# Minibinder replacements against a putative bacterial restriction endonuclease domain

Target sequence: MDKFKEAVEPYACKPLKPLPEGRISFEGFLAWCDEDTWAEWVDGEVVLLTPAALKHQRIARFLLFLLGAYAGKFECGEVLPAPFLVRLPQTLRRGREPDILYVGNEKLPLLKETYLDGAPDLIVEITSPESLTRDREEKYVEYEAAGVREYWLIDPDRQQAEFYRLGSNGRYHLHTADDQGDYHAAVLPGFRLQVNWLWREPLPPGIACLAEMGLI

Starting binder: RADFYYPNPAGMDEEELRKFLEAYADGDAEDYFARLERWREGYEGNPLLLDRWLEIYDRARRVYDEYRRR

Backbone model:
């Protein structure tokens, strides 16, 4: 089943080194990777990633700034952008590269030099047309099974944000913005995101947003 | 085919799921289940993911079958 290899090949990627022949371990995948590698590991196979488009980059930067400022202010954990691998619990056989991750202080020992060895507390994925239906649905199940406490799925093309929280039953439940348009993050108490900020062109200045959030 | 935005059907309650399958099923419900079967292939050999997939598939199939009987 080689469907994942068909998703390879934006012109801006550098396929300058051959993909590994056959299935490899996660450790083998790490050894194959270098600083310029944009890839995921799926059940022993390498899946190359497409570079993000400008709109995607701008939203990712905006969210990274707000989340990073929160984590810095409260000294509650770390926020990291892609590229940075997450090895989901080993029985899932998945090494993913979410657009943004957050781990709280209790999970800092899981941060290794080039990957996170376990489930983050928050994953943010910003969709593109190429990854939309199949990978997004599969990642929902994978992150749920991995125990990722909160999963944000941001769709700039449809201007939709889905916020999933892991319940005590091990299942995600959809949460939406309140009557004021604010989403209140469960894993970052007091972090409130005005969802309509994500759809503005240009995005609002991050400093002004921090002020509105009461973070400065 | 459903080009409209919808949340992940695995996260819908049964009433939402019923409405999703009804809208999708105006000619294409078996296409949704076929998509789920292709998804299963990516989970081959992974018991945790397969168990969750089966739960999703069986629930959707049951809700759809109950809807069709009405």
């Amino acid at each position: 089943m080689d469907k994942f290899k068909e998703a390879v090949e934006p012109y801006a990627c550098k396929p300058l080194k051959p993909l590994p022949e056959g299935r490899i371990s996660f450790e083998g995948f790490l050894a194959w990777c270098d600083e310029d590698t944009w890839a995921e590991w799926v059940d022993g196979e390498v899946v190359l990633l497409t570079p993000a488009a400008l709109k995607h980059q701008r939203i990712a930067r905006f969210l990274l700034f707000l989340l990073g400022a929160y984590a810095g202010k409260f000294e509650c954990g770390e926020v990291l952008p892609a590229p940075f691998l997450v090895r989901l619990p080993q029985t899932l056989r998945r090494g993913r590269e979410p657009d943004i991750l957050y781990v709280g202080n209790e999970k800092l020992p899981l941060l290794k030099e080039t990957y996170l060895d376990g489930a983050p507390d928050l994953i943010v994925e910003i969709t593109s047309p190429e990854s939309l239906t199949r990978d997004r649905e599969e990642k929902y199940v994978e992150y749920e099974a991995a125990g990722v406490r909160e999963y944000w799925l941001i769709d700039p093309d449809r201007q939709q944000a889905e916020f999933y929280r892991l319940g005590s039953n091990g299942r995600y439940h959809l949460h939406t913005a309140d009557d004021q348009g604010d989403y209140h993050a469960a894993v970052l108490p007091g972090f409130r995101l005005q969802v309509n900020w994500l759809w503005r062109e240009p995005l609002p200045p991050g400093i002004a947003c921090l002020a509105e959030m009461g973070l400065i | 085919r459903a080009d409209f935005y919808y949340p992940n059907p695995a996260g819908m309650d049964e009433e939402e799921l019923r409405k999703f399958l009804e809208a999708y099923a105006d000619g294409d419900a078996e296409d949704y289940f076929a998509r789920l079967e292709r998804w299963r292939e990516g989970y081959e050999g992974n018991p945790l993911l397969l168990d969750r997939w089966l739960e999703i598939y069986d629930r959707a199939r049951r809700v759809y079958d109950e809807y069709r009987r009405r």

The target was a bacterial protein containing a putative restriction endonuclease domain, and the binder was a 70-residue minibinder. Its N-terminal loop lay against target Y140, R158, Q160 and E162. Its second and third helices covered the target helix bearing E137, V141 and E144, and reached target T91, L92 and R171.

All structures and outcomes were computed by comparing predicted interfaces, and none was measured. Each trial modified the best design so far, called the current lead. Residues belong to the binder unless marked as the target's.

## Trial 1: G11E and R38Y

Following G11E and R38Y, the binder was predicted to bind less tightly. Loop residue G11 had only grazed target Y140, whereas E11 reached target H173 and L174 and hydrogen-bonded to the latter's backbone. Position 38, in helix 2, made no lasting contact with either side chain. Partly burying a charge may have offset the new contacts, but the two effects could not be separated.

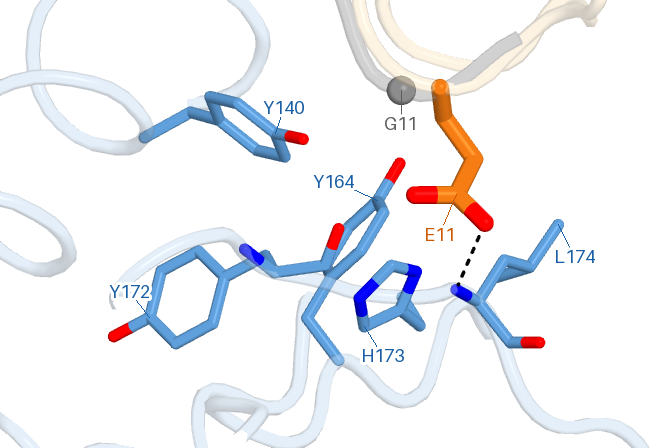
G11E near target Y140, H173 and L174, with the old side chain gray, the new one orange and target residues blue. These views use one predicted model apiece and draw its polar contacts as dashes; the text counts only contacts that most of the models share.

## Trial 2: L49K and R52E

Relative to the current lead, L49K with R52E made the predicted interaction far weaker. In helix 3, L49 had rested against target L92 and E142, while R52 lay on target V141 and formed a salt bridge with target E144. The variant could not be placed reliably. Charging a hydrophobic contact and facing one acid with another were both plausible causes.

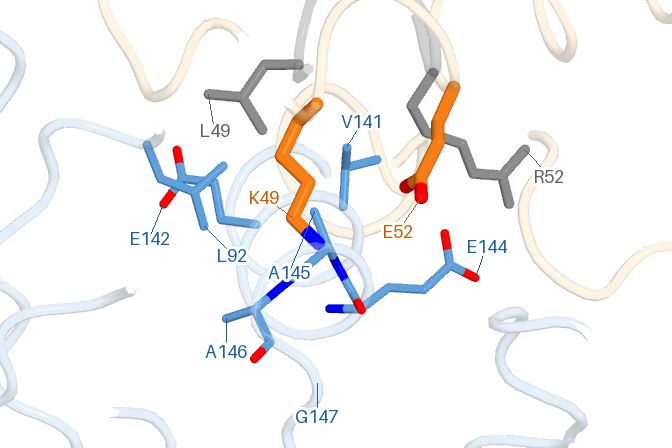
L49K and R52E laid onto the earlier pose, near target L92, V141, E142 and E144.

## Trial 3: G11Q

Under G11Q, the predicted affinity rose sharply. Where glycine had offered almost nothing, glutamine nestled among target Y140, Y164, H173 and L174, hydrogen-bonding to target Y140 and the backbone of target Y172 and L174. A neutral amide can both donate and accept hydrogen bonds, which probably suited this site better than glutamate's carboxylate. This variant became the current lead.

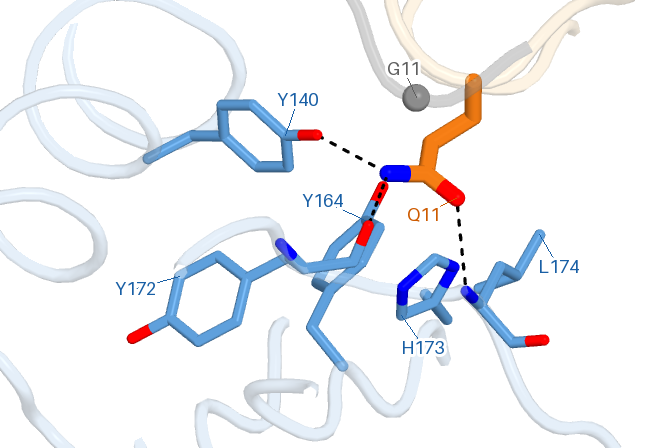
G11Q among target Y140, Y164, Y172, H173 and L174.

## Trial 4: N46S

N46S gave a worse binder in the prediction. N46, in the loop before helix 3, had hydrogen-bonded to the backbone of target T91 and L92. Serine kept the first bond but merely touched the second residue, probably being too short to bridge both. The binder also shifted, and R35 lost its salt bridge to target E137.

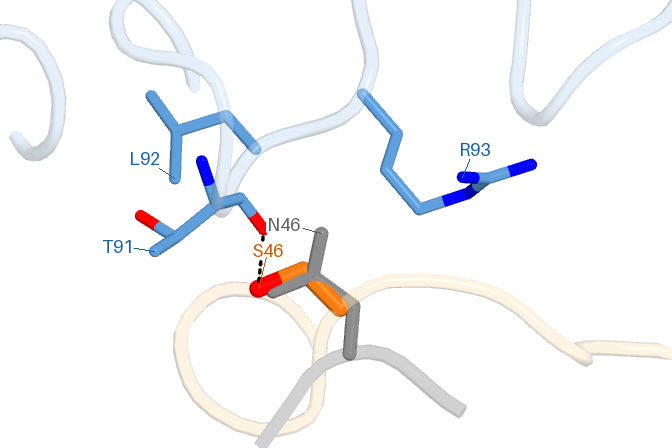
N46S beside target T91, L92 and R93.

## Trial 5: W39L

Following W39L, the binder was expected to bind more tightly. The tryptophan in helix 2 had covered target E137, E138 and V141; leucine touched only target E138. Meanwhile Y32 replaced R35 as a partner of target E137, P7 reached target L174, and N8 gained a backbone hydrogen bond to target Y164. Removing bulk may have let the binder settle better. W39L was carried forward.

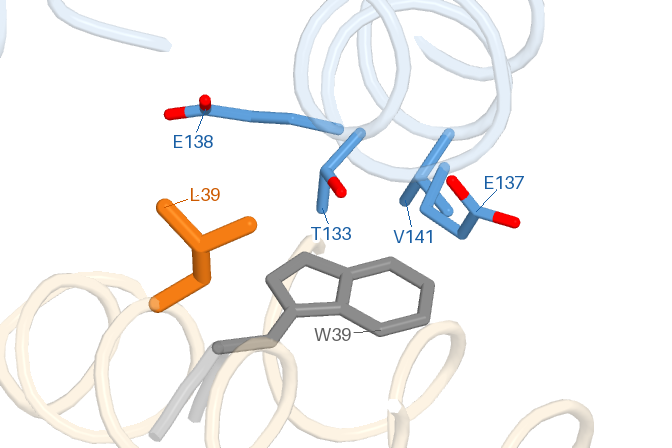
W39L near target E137, E138 and V141.

## Trial 6: L36A

Relative to the current lead, L36A weakened the modelled interaction. L36, in helix 2, had leaned on target E137, which alanine did not reach. R35 regained its salt bridge there, but Y32 and Y57 lost their hydrogen bonds to that residue, and I56 left target Y140. In this background, leucine seemed to support the surrounding contacts.

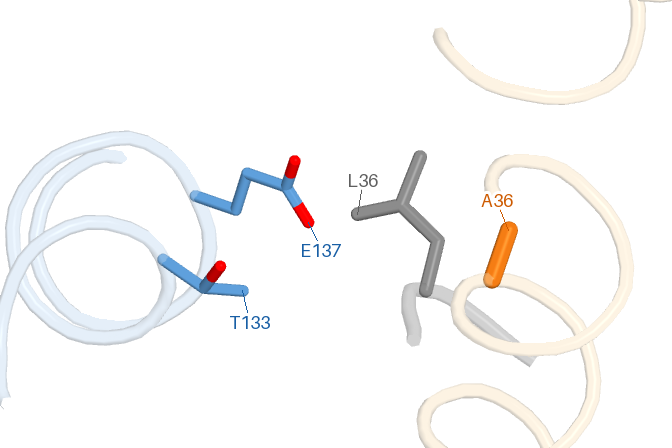
L36A near target T133 and E137.

## Trial 7: A10N

Under A10N, the computed affinity fell steeply. A10 had sat against the ring of target Y140, which asparagine only brushed. Nearby N8 lost its hydrogen bonds to target R136 and Y164. A larger, polar side chain probably did not fit without disturbing the loop.

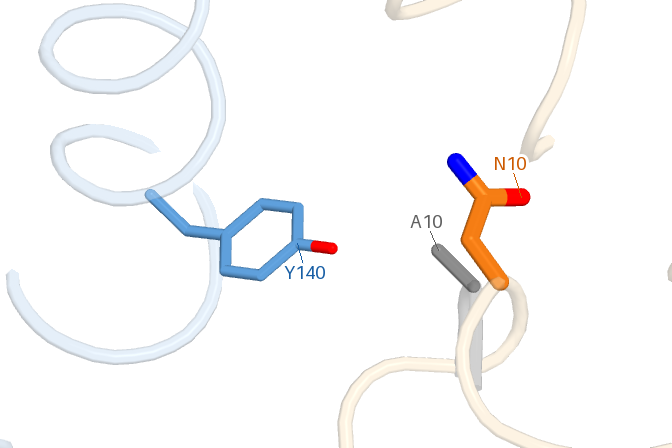
A10N beside target Y140.

## Trial 8: P7M

P7M produced a much worse binder by prediction. Both side chains touched target L174, but proline's backbone hydrogen bond to target R136 disappeared, and Y32 lost hold of target E137. Methionine allows a more flexible backbone than proline, which may have unsettled the loop in this background.

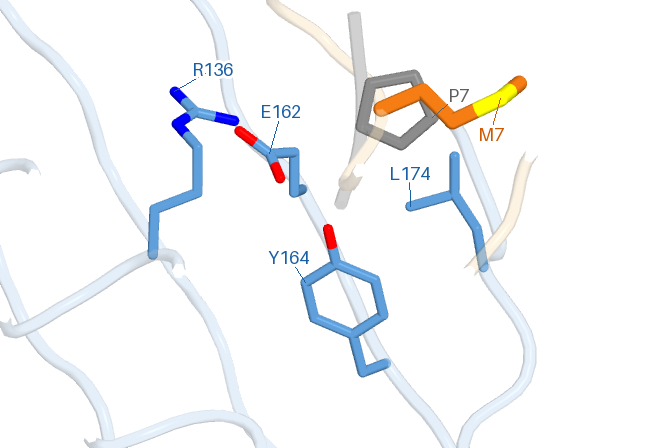
P7M near target R136, E162, Y164 and L174.

## Trial 9: N46S with L39 in place

Following N46S, now on the lead containing L39, the binder was again predicted to bind less tightly. Serine once more kept the hydrogen bond to target T91 and lost the one to target L92. The same result in both backgrounds suggested that asparagine's reach mattered.

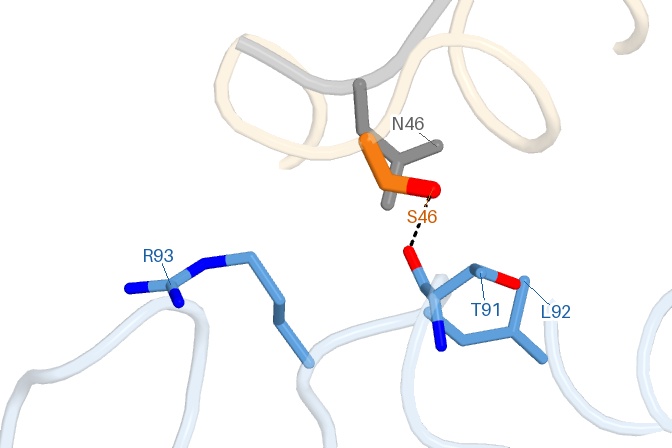
N46S next to target T91, L92 and R93.

## Trial 10: L49D

Relative to the current lead, L49D made the expected interaction much weaker. Leucine had fitted against target L92, V141 and E142, and with aspartate no dependable binding arrangement emerged. A short acid probably suited neither the hydrophobic patch nor the neighbouring glutamate.

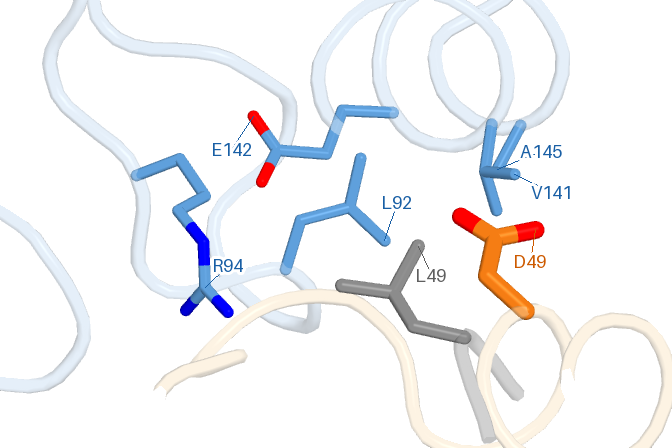
L49D laid onto the earlier pose, near target L92, V141 and E142.

## Trial 11: P7M and L48P

Under P7M and L48P together, the predicted affinity moved upward. M7 again touched target L174 without the backbone bond to target R136. L48 had only skimmed target L92 and A145, and P48 made no persistent contact. Y6 gained contact with target R158 but lost its backbone bond to target R136.

Since P7M alone had fared badly on the same lead, L48P made the difference, although it was never tried without M7. The contacts did not explain why; proline may have steadied the first turn of helix 3. Both replacements entered the current lead.

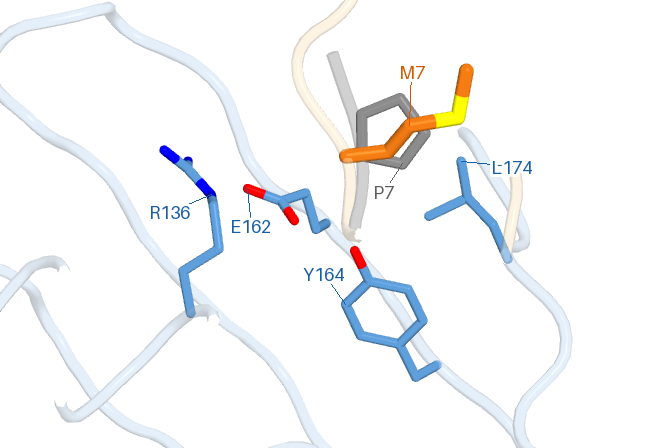
P7M near target R136, E162, Y164 and L174.

## Trial 12: I56F

I56F yielded a far worse predicted binder. I56, in helix 3, had pressed against target Y140, and the phenylalanine variant found no reliable placement. Both residues are hydrophobic, so the larger, rigid ring was the likely difficulty.

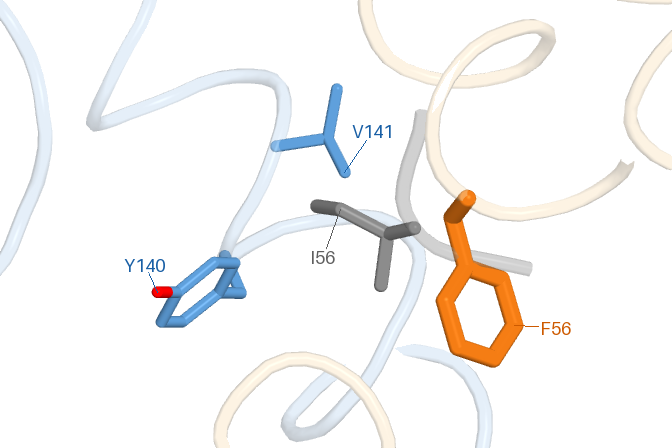
I56F near target Y140 and V141.

## Trial 13: F20M and L36G

Following F20M and L36G, the binder was predicted to bind about as tightly as the current lead, which was retained. F20 in helix 1 had grazed target E137 and L36 had rested on it; neither new residue kept that contact. Y5 moved from target L174 and T176 toward target L132 and R136, and D3 formed a salt bridge with target R158. These changes may have compensated, so leucine at 36 was not indispensable in every setting.

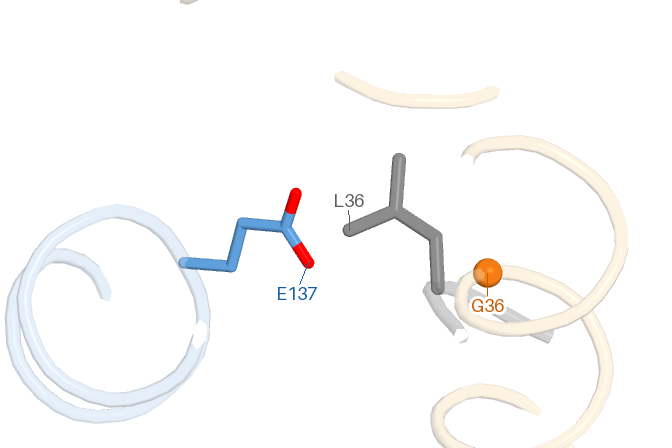
L36G beside target E137.

## Trial 14: Y5R

Relative to the current lead, Y5R made the modelled interaction far weaker. Y5 had lain across target Q160, L174 and T176 and hydrogen-bonded to the backbone of target A161. Arginine held none of these, and Y32 and L36 left target E137. A flexible, charged side chain apparently could not substitute for the ring.

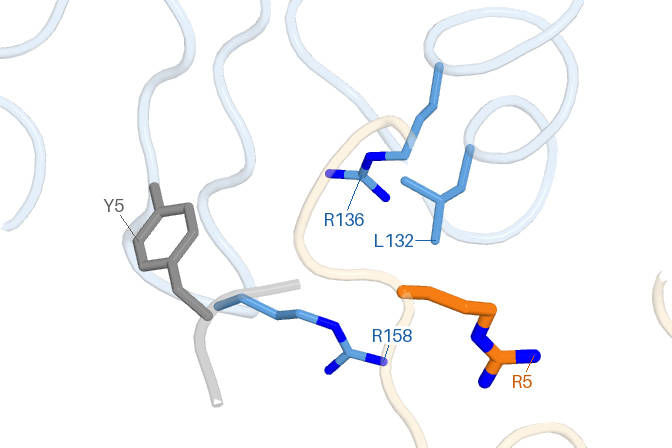
Y5R near target L132, R136 and R158, with the old binder laid onto the new pose.

## Trial 15: Y57M

Under Y57M, the expected affinity dropped sharply. Y57, in helix 3, had touched target E137 and V141 and hydrogen-bonded to the former's backbone. Methionine, which has neither ring nor hydroxyl, made no lasting contact. The binder shifted and Y5 lost its grip, suggesting that Y57 helped position the whole interface.

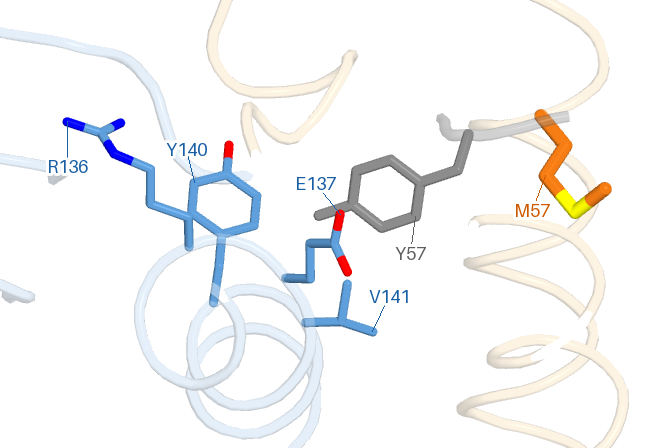
Y57M near target R136, E137, Y140 and V141.

## Trial 16: A10E

A10E resulted in a much worse binder in the model. Glutamate still touched target Y140, but the binder moved and Y5 separated from target A161, L174 and T176. As with asparagine, a larger polar residue seemed to be accommodated only at the expense of other loop contacts.

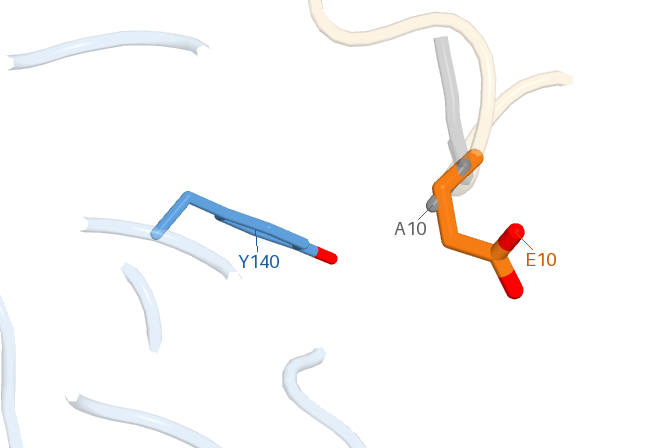
A10E beside target Y140.

## Trial 17: N8Q and P9D

Following N8Q and P9D, the binder was predicted to bind far less tightly. N8 had touched target Y140 and hydrogen-bonded to target R136 and Y164, while P9 had just brushed target E137. Neither new residue held a contact, the binder shifted, and Y5 was dislodged. The longer amide, the lost proline or the added acid could each have been responsible.

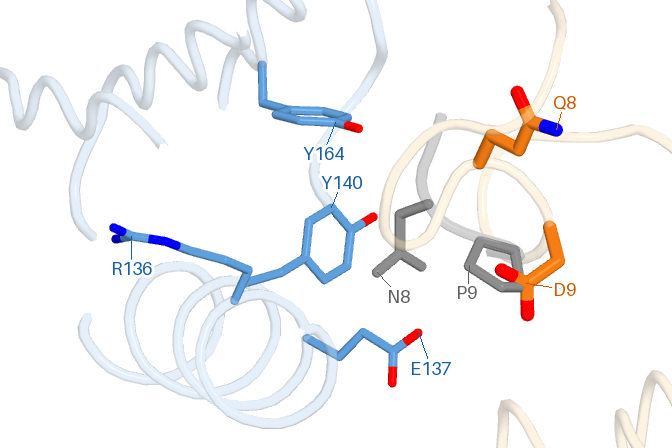
N8Q and P9D near target R136, E137, Y140 and Y164.

## Trial 18: Y5H

Relative to the current lead, Y5H weakened the predicted interaction. Histidine kept the contact with target Q160 but lost those with target L174 and T176, along with the hydrogen bond to target A161. It cost less than arginine, suggesting that a smaller ring supplied part of what tyrosine did.

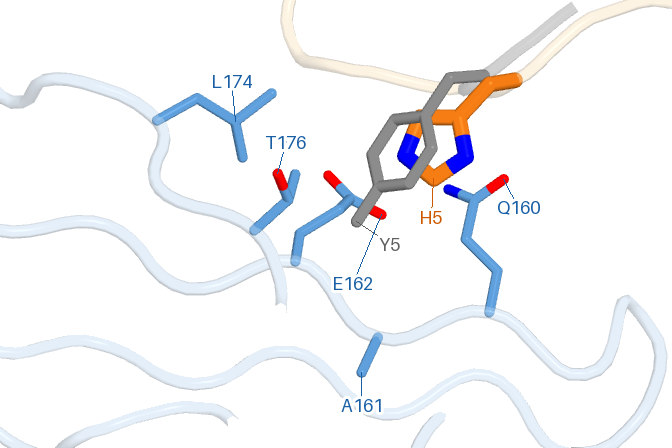
Y5H near target Q160, A161, E162, L174 and T176.

## The final design and what the predictions favor

The best design came from trial 11 and carried P7M, G11Q, W39L and L48P. It was predicted to bind far better than the starting binder, with a confidently modelled interface.

Final binder: RADFYYMNPAQMDEEELRKFLEAYADGDAEDYFARLERLREGYEGNPPLLDRWLEIYDRARRVYDEYRRR

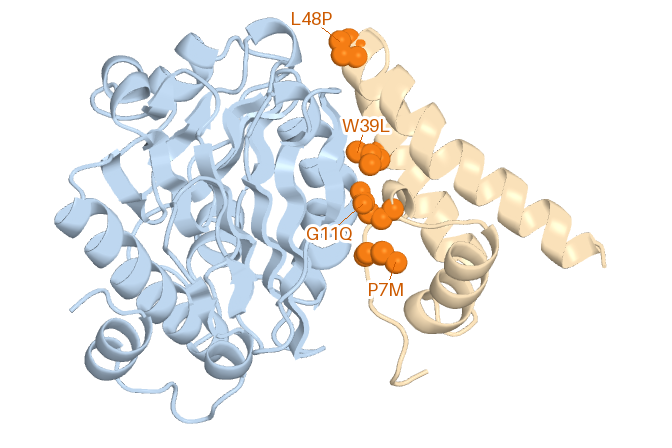
The final complex, with the target pale blue, the binder pale orange and side chains that differ from the start shown as orange spheres.

In the N-terminal loop, the predictions favored tyrosine at 5 against target Q160 and L174, a small alanine at 10 against target Y140, and glutamine at 11 to hydrogen-bond with the target backbone at Y172 and L174. N8 and P9 were best kept, though they were only tested together. Methionine at 7 was favored only alongside proline at 48.

Along the helices, they favored leucine over tryptophan at 39, asparagine at 46 for the backbone of target T91 and L92, and leucine at 49 for the patch around target L92 and V141. Isoleucine at 56 suited target Y140, and tyrosine at 57 supplied both a ring and a hydrogen bond at target E137. R52 paired with target E144, but was never replaced alone.

The changes to avoid were charge at 49, larger polar residues at 10, extra bulk at 56, a shorter side chain at 46, and loss of the tyrosines at 5 and 57.